# A nanobody against a nucleotidyltransferase domain

## The target and its site

Our target was a nucleotidyltransferase domain-containing protein from Chloroflexota, a phylum of bacteria. Enzymes of this broad family transfer nucleotides onto other molecules. The sequence we used may be a single domain of a longer protein.

Target sequence: MSAAQKQGVSADTLNKIVEKLVALASPSKIILFGSNARGEATPRSDLDILVIERELTTQHAEALRLGRALRHFMLPIDLVVVSETQFNRYRQVPGTVYYNSQKEGRVLYAQ

The binder was a nanobody, a single antibody domain that reaches its target mainly through three loops, CDR1, CDR2 and CDR3. Its residues are numbered straight along the chain as shown, not by an antibody scheme.

Starting binder: QVQLVESGGGLVQPGRSLRLSCAASGYTLSNSAVAWYRQAPGKQRELVASIYYGDNTEYADSVKGRFTISRDNGKNTVYLQMNSLKPEDTAVYYCNVAVINYWGQGTQVTVSS

In silico complex, binder last:
Amino acid sequence: MSAAQKQGVSADTLNKIVEKLVALASPSKIILFGSNARGEATPRSDLDILVIERELTTQHAEALRLGRALRHFMLPIDLVVVSETQFNRYRQVPGTVYYNSQKEGRVLYAQ
Amino acid sequence: QVQLVESGGGLVQPGRSLRLSCAASGYTLSNSAVAWYRQAPGKQRELVASIYYGDNTEYADSVKGRFTISRDNGKNTVYLQMNSLKPEDTAVYYCNVAVINYWGQGTQVTVSS
Repeated sequence: MSAAQKQGVSADTLNKIVEKLVALASPSKIILFGSNARGEATPRSDLDILVIERELTTQHAEALRLGRALRHFMLPIDLVVVSETQFNRYRQVPGTVYYNSQKEGRVLYAQ
Repeated sequence: QVQLVESGGGLVQPGRSLRLSCAASGYTLSNSAVAWYRQAPGKQRELVASIYYGDNTEYADSVKGRFTISRDNGKNTVYLQMNSLKPEDTAVYYCNVAVINYWGQGTQVTVSS
């Protein structure tokens, strides 16, 4: 069994999520993090995805917009949406999701 | 069932070129994130180049302008064209498919006079 199959989410489904996010947000980067990135996920685990956009006015509103668009996948997707500026500011700060995603995350898309 | 087979490595003189191939079976590489990594003796594995959905690419600073990653969907293969090779490029090169975190067995590249 591949690592993707052990995560409880198929590789095909992850690729479709990436395609959808690219179409909706034109992100600069998409990073898989959390238990799925570490190979520790179960079928009950959230799918933790960091979406980095070049410019972002309202983080909460964007996360809701993208989350609604992904609802049809019927998965527990936990989206974190940030600007490049915010990501770059905190990626060197231990304890943040940005630091951890850079260190142990798997980059699924970059532009 | 998924297999990634790297090939194209060898012994070459500095300044020469090699083209590495990462051929997949049991998994379709088109639109997937695929990366080349390398590991030199006694060092940690490091990212060299990545290709993503829409064929966007990224490169490590040490290889920019010398290496080019590409893909041929008809052959289900990702390539790494390595030009102007230097002794410090000596390593085992691995390909990785990010969404499944799957690694090939690697191909040795040795750059020496």

The site had two halves. One was helical, with the target's A11, L14, N15, V18, E19 and V22. The other was the strand near the target's C-terminus, R106 to A110, with Q111 just beyond and K29 on a neighboring strand. So the surface offered greasy patches, a few polar groups and some charge.

Everything here, poses and rankings alike, was predicted by computer; nothing was measured at the bench. Each mutant was compared with the parent sequence, meaning the best design so far, and replaced it only if it ranked higher.

## CDR2 meets the strand and the helix

We began in CDR2 with Y53F. In the parent sequence, the binder's Y53 packed against the target's E19, V22 and Y109. The edit kept the aromatic ring and removed the hydroxyl. The mutant ranked about level with its parent, so Y53 stayed. F53 kept all three contacts, which suggests that the ring mattered more here than the hydroxyl.

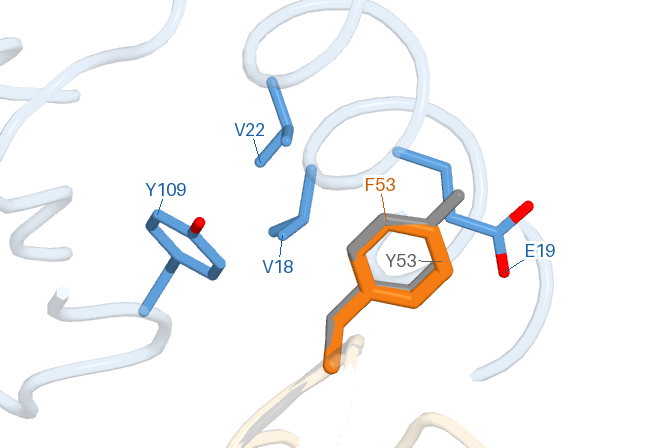
Y53F, with the old side chain in gray, the new one in orange and target residues V18, E19, V22 and Y109 in blue. In every panel, a dashed line is a polar contact in that particular model; a bond that most other predictions lack is treated as absent in the text.

Next door, Y52 lay along the target's strand, touching V107, L108, Y109 and A110. The edit was Y52V, a much smaller side chain that is still greasy. This mutant was predicted to bind far more weakly, and the parent sequence stood. The model no longer settled on a pose, so there were no new contacts to read. Valine probably had too little surface to replace the ring.

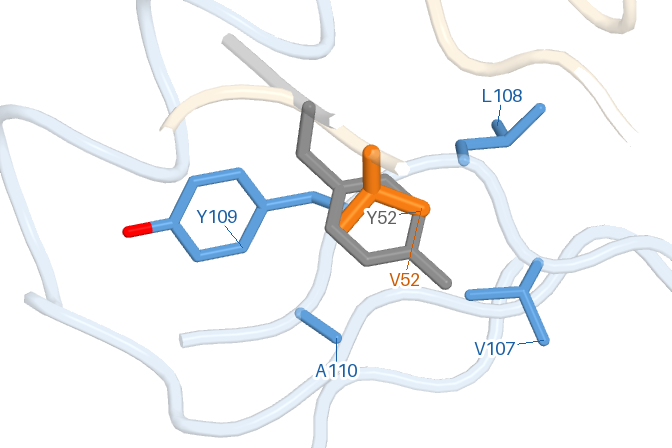
Y52V beside target residues V107, L108, Y109 and A110.

The following mutant carried two edits, A33L in CDR1 and N56Y in CDR2. A33 packed on the target's L108. N56 hydrogen-bonded to Y109 and to the backbone of A110, and it also packed on Q111. The pair ranked far lower and was dropped. No reliable placement came back for either new residue. Both edits added bulk, which may have crowded the interface, but the test could not say which one did the harm.

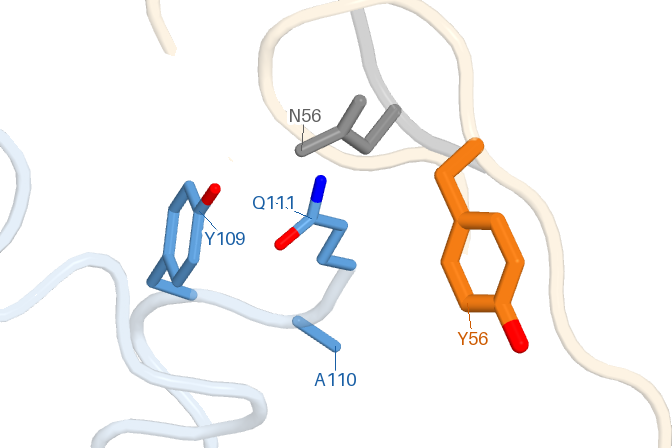
N56Y beside target residues Y109, A110 and Q111.

## The far end of CDR3

Y102 sat late in CDR3 and made no lasting contact with the target. The edit was Y102L, trading an aromatic side chain for a smaller, greasy one. This mutant was predicted to bind more tightly, and L102 entered the parent sequence. The new leucine made no steady target contact either, so the contacts do not explain the gain. An indirect effect within the binder is possible, but that is a guess.

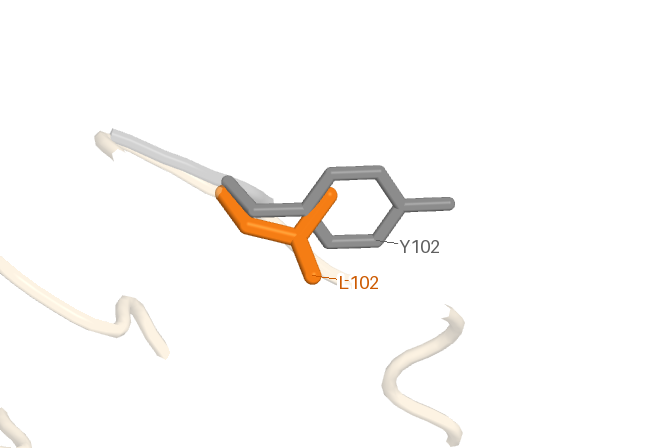
Y102L, with no target residue close enough to be drawn.

## Y53 and the tip of CDR3

Back at Y53, still packed on E19, V22 and Y109, the edit was Y53V. It kept the greasy character and gave up the ring. The mutant ranked far lower, and Y53 stayed. V53 still reached E19 and Y109 but lost V22, and N56 nearby let go of Q111. Set beside the phenylalanine result, this suggests that the position needed the size of an aromatic ring.

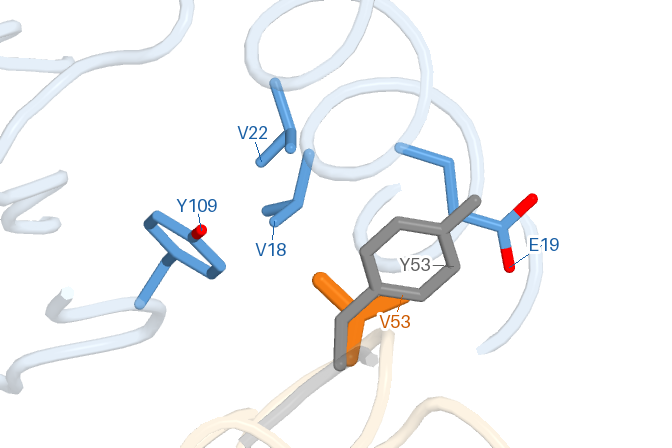
Y53V beside target residues V18, E19, V22 and Y109.

Two edits then came together, Y53D and I100L. Y53 had the contacts just described, while I100, in CDR3, packed on the target's A4 and A11. The double mutant was predicted to bind much more weakly and was set aside. Its pose was too uncertain to yield contacts. Aspartate would have put a negative charge near the target's E19, a plausible source of trouble, though the pairing left each edit's share unresolved.

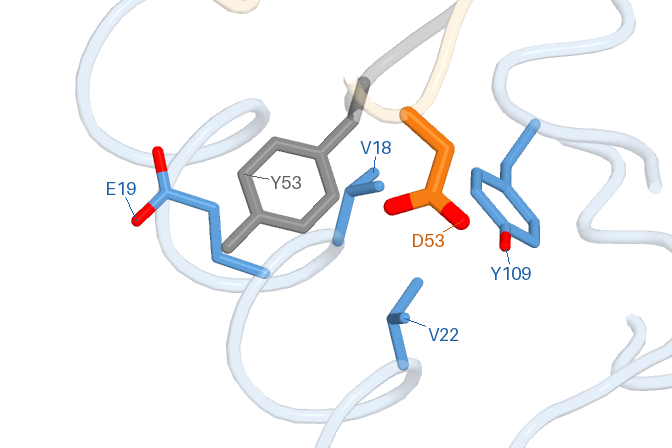
Y53D, laid onto the earlier design's pose, beside target residues V18, E19, V22 and Y109.

I100 was then edited alone, as I100K. The old isoleucine had A4 and A11 as its neighbors, both small and nonpolar. The lysine mutant ranked far lower, and the parent sequence held. With no dependable pose, K100 could not be placed. A likely reason is that a charged side chain found poor company beside alanines.

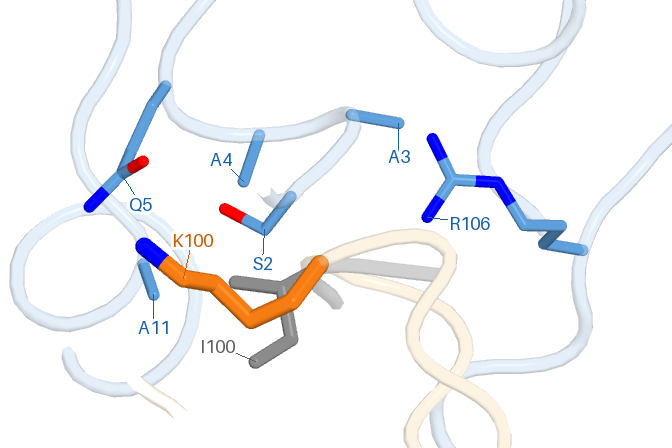
I100K, laid onto the earlier design's pose, beside target residues including A4, A11 and R106.

I100R asked the same thing with a different positive side chain, replacing the same contacts with A4 and A11. This one, too, was predicted to bind far more weakly, and I100 remained. Again the model gave no trustworthy position for the new residue. Arginine and lysine share a positive charge, so the same inference covers both.

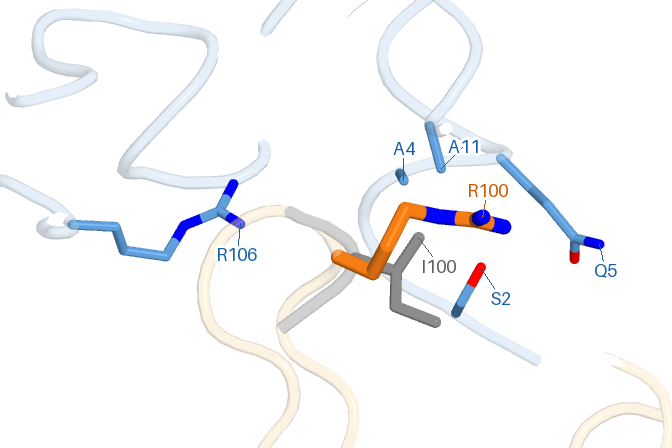
I100R, laid onto the earlier design's pose, beside target residues including A4, A11 and R106.

## CDR2 along the strand

Y52 came up again as Y52F, which kept the ring and removed only the hydroxyl. The tyrosine still packed on V107, L108, Y109 and A110. The mutant ranked lower, though not drastically so, and Y52 was kept. F52 touched the same four target residues, so the listed contacts do not account for the loss. The hydroxyl seems to have helped in some way they do not show.

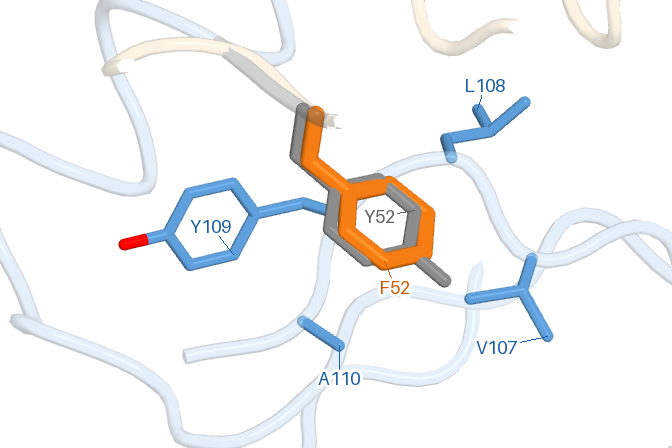
Y52F beside target residues V107, L108, Y109 and A110.

At position 56 the edit was N56T, one compact polar residue for another. In the current parent, N56 hydrogen-bonded to the target's Y109 and packed on Q111. The mutant was predicted to bind more tightly, and T56 joined L102 in the parent sequence. T56 gave up the bond to Y109, made one to the backbone of A110, and stayed packed on Q111. A small side chain that could still hydrogen-bond appeared to suit this spot.

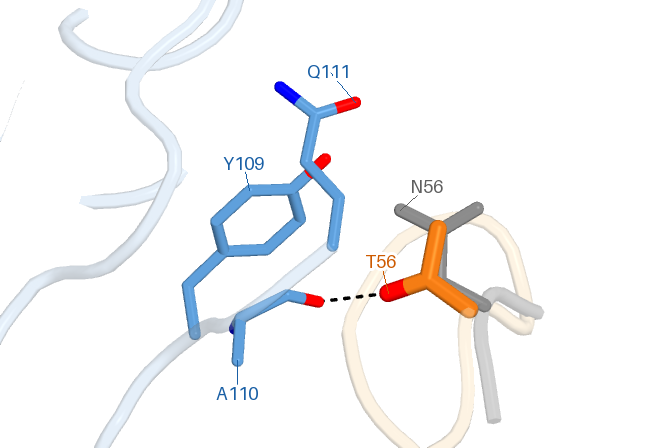
N56T beside target residues Y109, A110 and Q111.

## The CDR3 backbone and CDR1

Two neighbors in CDR3 changed together, A98M and V99P. Both used their own backbones to hydrogen-bond to the target's R106, and V99 also packed its side chain on A11, L14 and N15. The double mutant ranked far lower and went no further. Neither new residue could be placed with confidence. Proline's rigid ring restricts the backbone, which may have disturbed this stretch, but methionine's added bulk could equally have contributed.

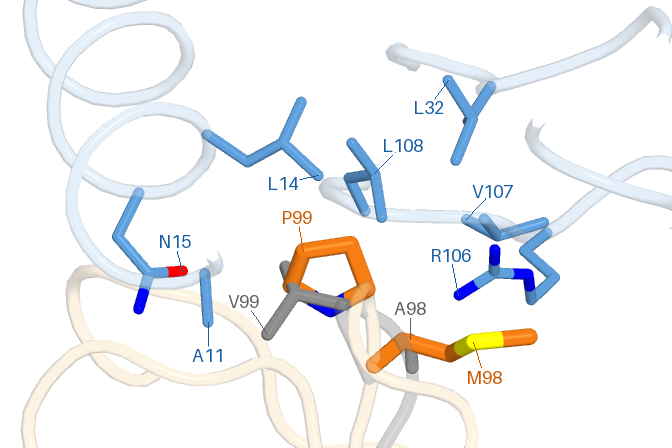
V99P and A98M, laid onto the earlier design's pose, beside target residues including A11, L14, N15 and R106.

In CDR1, S32 hydrogen-bonded to the target's N15. The edit was S32T, which kept the hydroxyl and added a methyl group. Its ranking was about equal to the parent's, so S32 stayed. T32 kept the bond to N15, and the binder's Y53 gained a hydrogen bond to E19. The preserved hydroxyl fits the unchanged ranking; the extra bond brought no visible benefit.

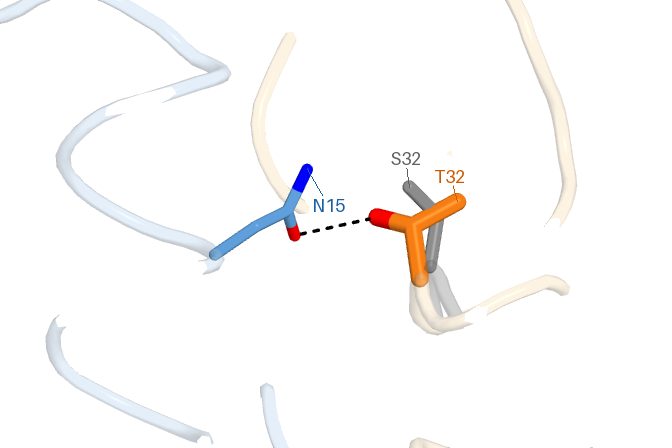
S32T beside target residue N15.

## Across the loops

The next mutant paired Y53I with E58G, both in CDR2. Y53 packed on E19, V22 and Y109. E58 formed a salt bridge with the target's K29 and packed on A110. Together the edits were predicted to weaken binding greatly, and neither was kept. I53 held E19 and Y109 but not V22, while G58 had no steady contact. Losing the ring and losing the charge are both plausible causes, and this mutant could not separate them.

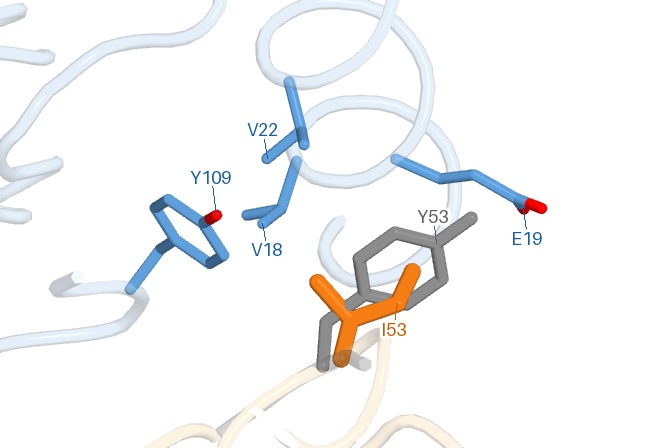
Y53I beside target residues V18, E19, V22 and Y109.

Another pair was N31H in CDR1 and V99D in CDR3. N31 only grazed the target's N15. V99 packed on A11, L14 and N15, with its backbone bonded to R106. The mutant ranked far lower, leaving the parent sequence in place. No firm pose emerged. A charged aspartate in a largely greasy pocket is the likelier problem, since N31 had little contact to lose, but the two edits were never separated.

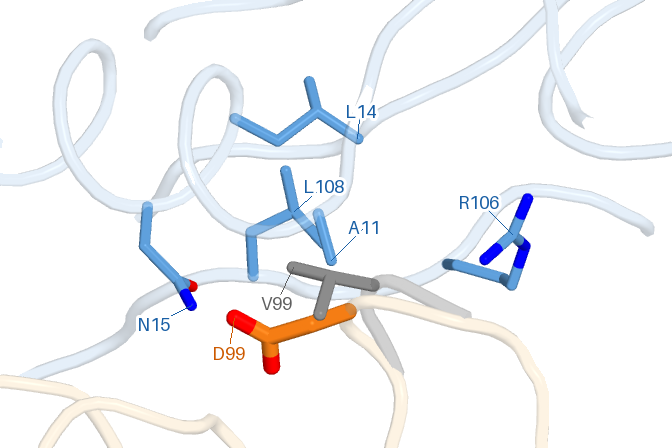
V99D, laid onto the earlier design's pose, beside target residues including A11, L14, N15 and R106.

N101, in CDR3, packed on the target's R106. The edit was N101D, nearly the same size but negatively charged. On charge alone, it might have looked welcome beside an arginine. The mutant was nevertheless predicted to bind more weakly, and N101 stayed. D101 still packed on R106, so the contacts offer no explanation.

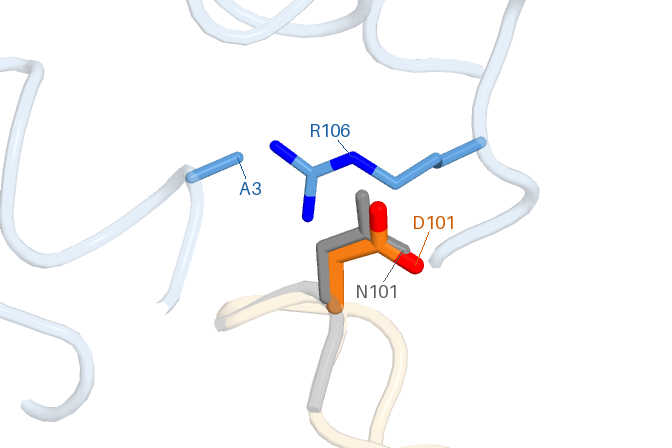
N101D beside target residues A3 and R106.

E58 was then edited alone, as E58I, exchanging a charged side chain for a greasy one. The glutamate had its salt bridge with K29 and its packing on A110. This mutant ranked far lower, and E58 was retained. I58 had no well-defined position. Isoleucine cannot form a salt bridge, so the loss of K29's partner is a reasonable explanation.

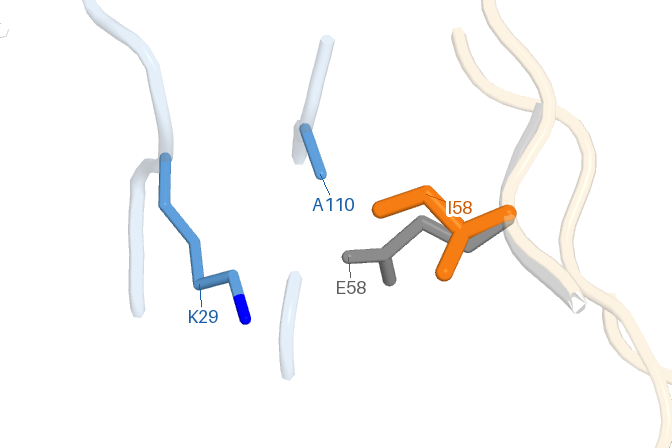
E58I, laid onto the earlier design's pose, beside target residues K29 and A110.

## CDR3 against the helix

S32T returned, this time with I100L. S32 still bonded to N15, while I100 in the current parent made only slight contact with A11 and R106. The double mutant was predicted to bind more tightly, and both edits entered the parent sequence. T32 kept its bond to N15, and L100 packed on A11, although V99's backbone lost its bond to R106. Since S32T alone had changed little, the leucine's better packing is the likelier source, but I100L was never tried alone.

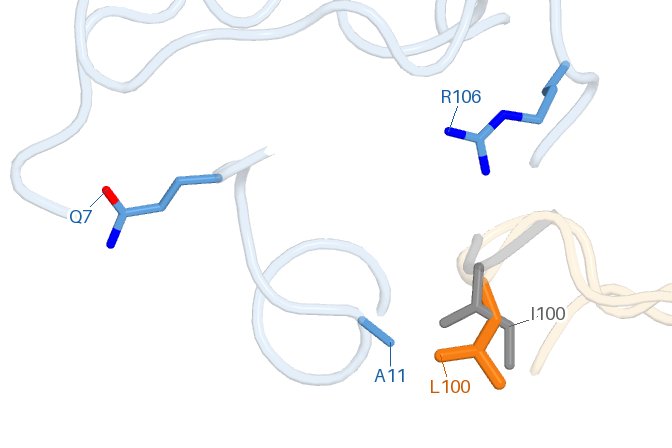
I100L beside target residues Q7, A11 and R106.

Finally, Y52E and V99I were made together. Y52 packed on V107, L108, Y109 and A110, and V99 on A11, L14 and N15. The mutant ranked far lower and was not carried forward. The model could not fix either residue in place. Glutamate put a charge against a mostly greasy strand, which probably hurt, but the part played by isoleucine is unknown.

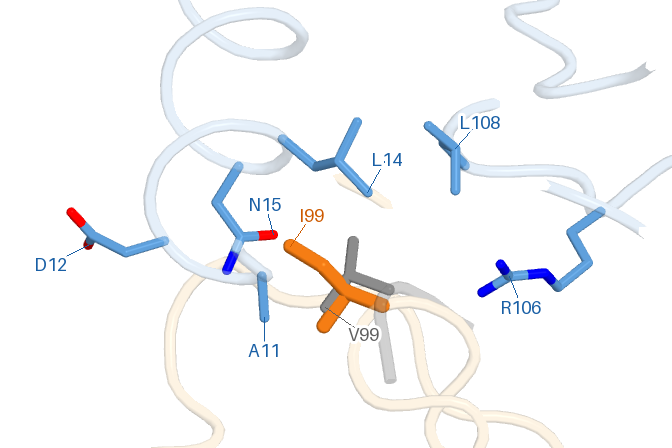
V99I, laid onto the earlier design's pose, beside target residues including A11, L14, N15 and R106.

The best design therefore carried Y102L, N56T, S32T and I100L, and it ranked far higher than the starting binder.

Final binder: QVQLVESGGGLVQPGRSLRLSCAASGYTLSNTAVAWYRQAPGKQRELVASIYYGDTTEYADSVKGRFTISRDNGKNTVYLQMNSLKPEDTAVYYCNVAVLNLWGQGTQVTVSS

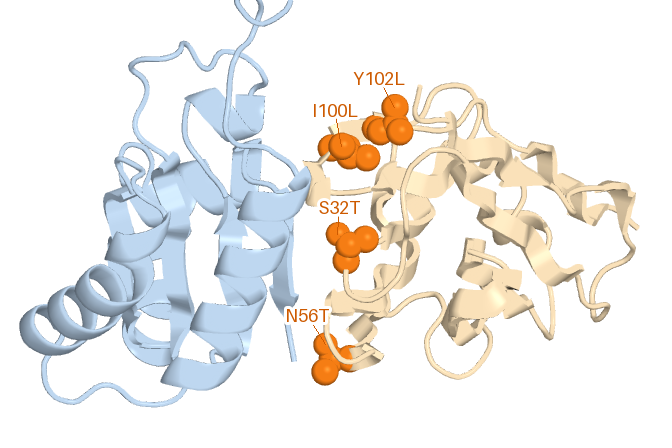
The whole final complex, with the target in pale blue, the binder in pale orange and the side chains that differ from the start as orange spheres.

## What this target wants from a binder

The predictions favored aromatic rings at the two CDR2 tyrosines. Position 53 accepted tyrosine or phenylalanine, while valine alone fared badly, as did isoleucine and aspartate in pairs. Position 52 was stricter: it favored tyrosine, hydroxyl included, over phenylalanine, and valine did far worse.

Around them, position 56 favored a small polar side chain, with threonine ahead of asparagine. Position 58 favored glutamate, which could pair with the target's K29. Position 32 worked with either serine or threonine, both able to bond to N15.

In CDR3, position 100 favored a greasy residue, probably leucine, and lysine and arginine are best avoided there. Valine at 99 outlasted every alternative, though each was tested alongside another edit. Asparagine at 101 was preferred to aspartate, despite R106 nearby. Leucine at 102 helped for reasons the contacts do not reveal.

In short, the predictions favor rings on the strand, compact greasy residues against the helix, and charge only where it has a partner, with N101D a reminder that a nearby opposite charge is no guarantee.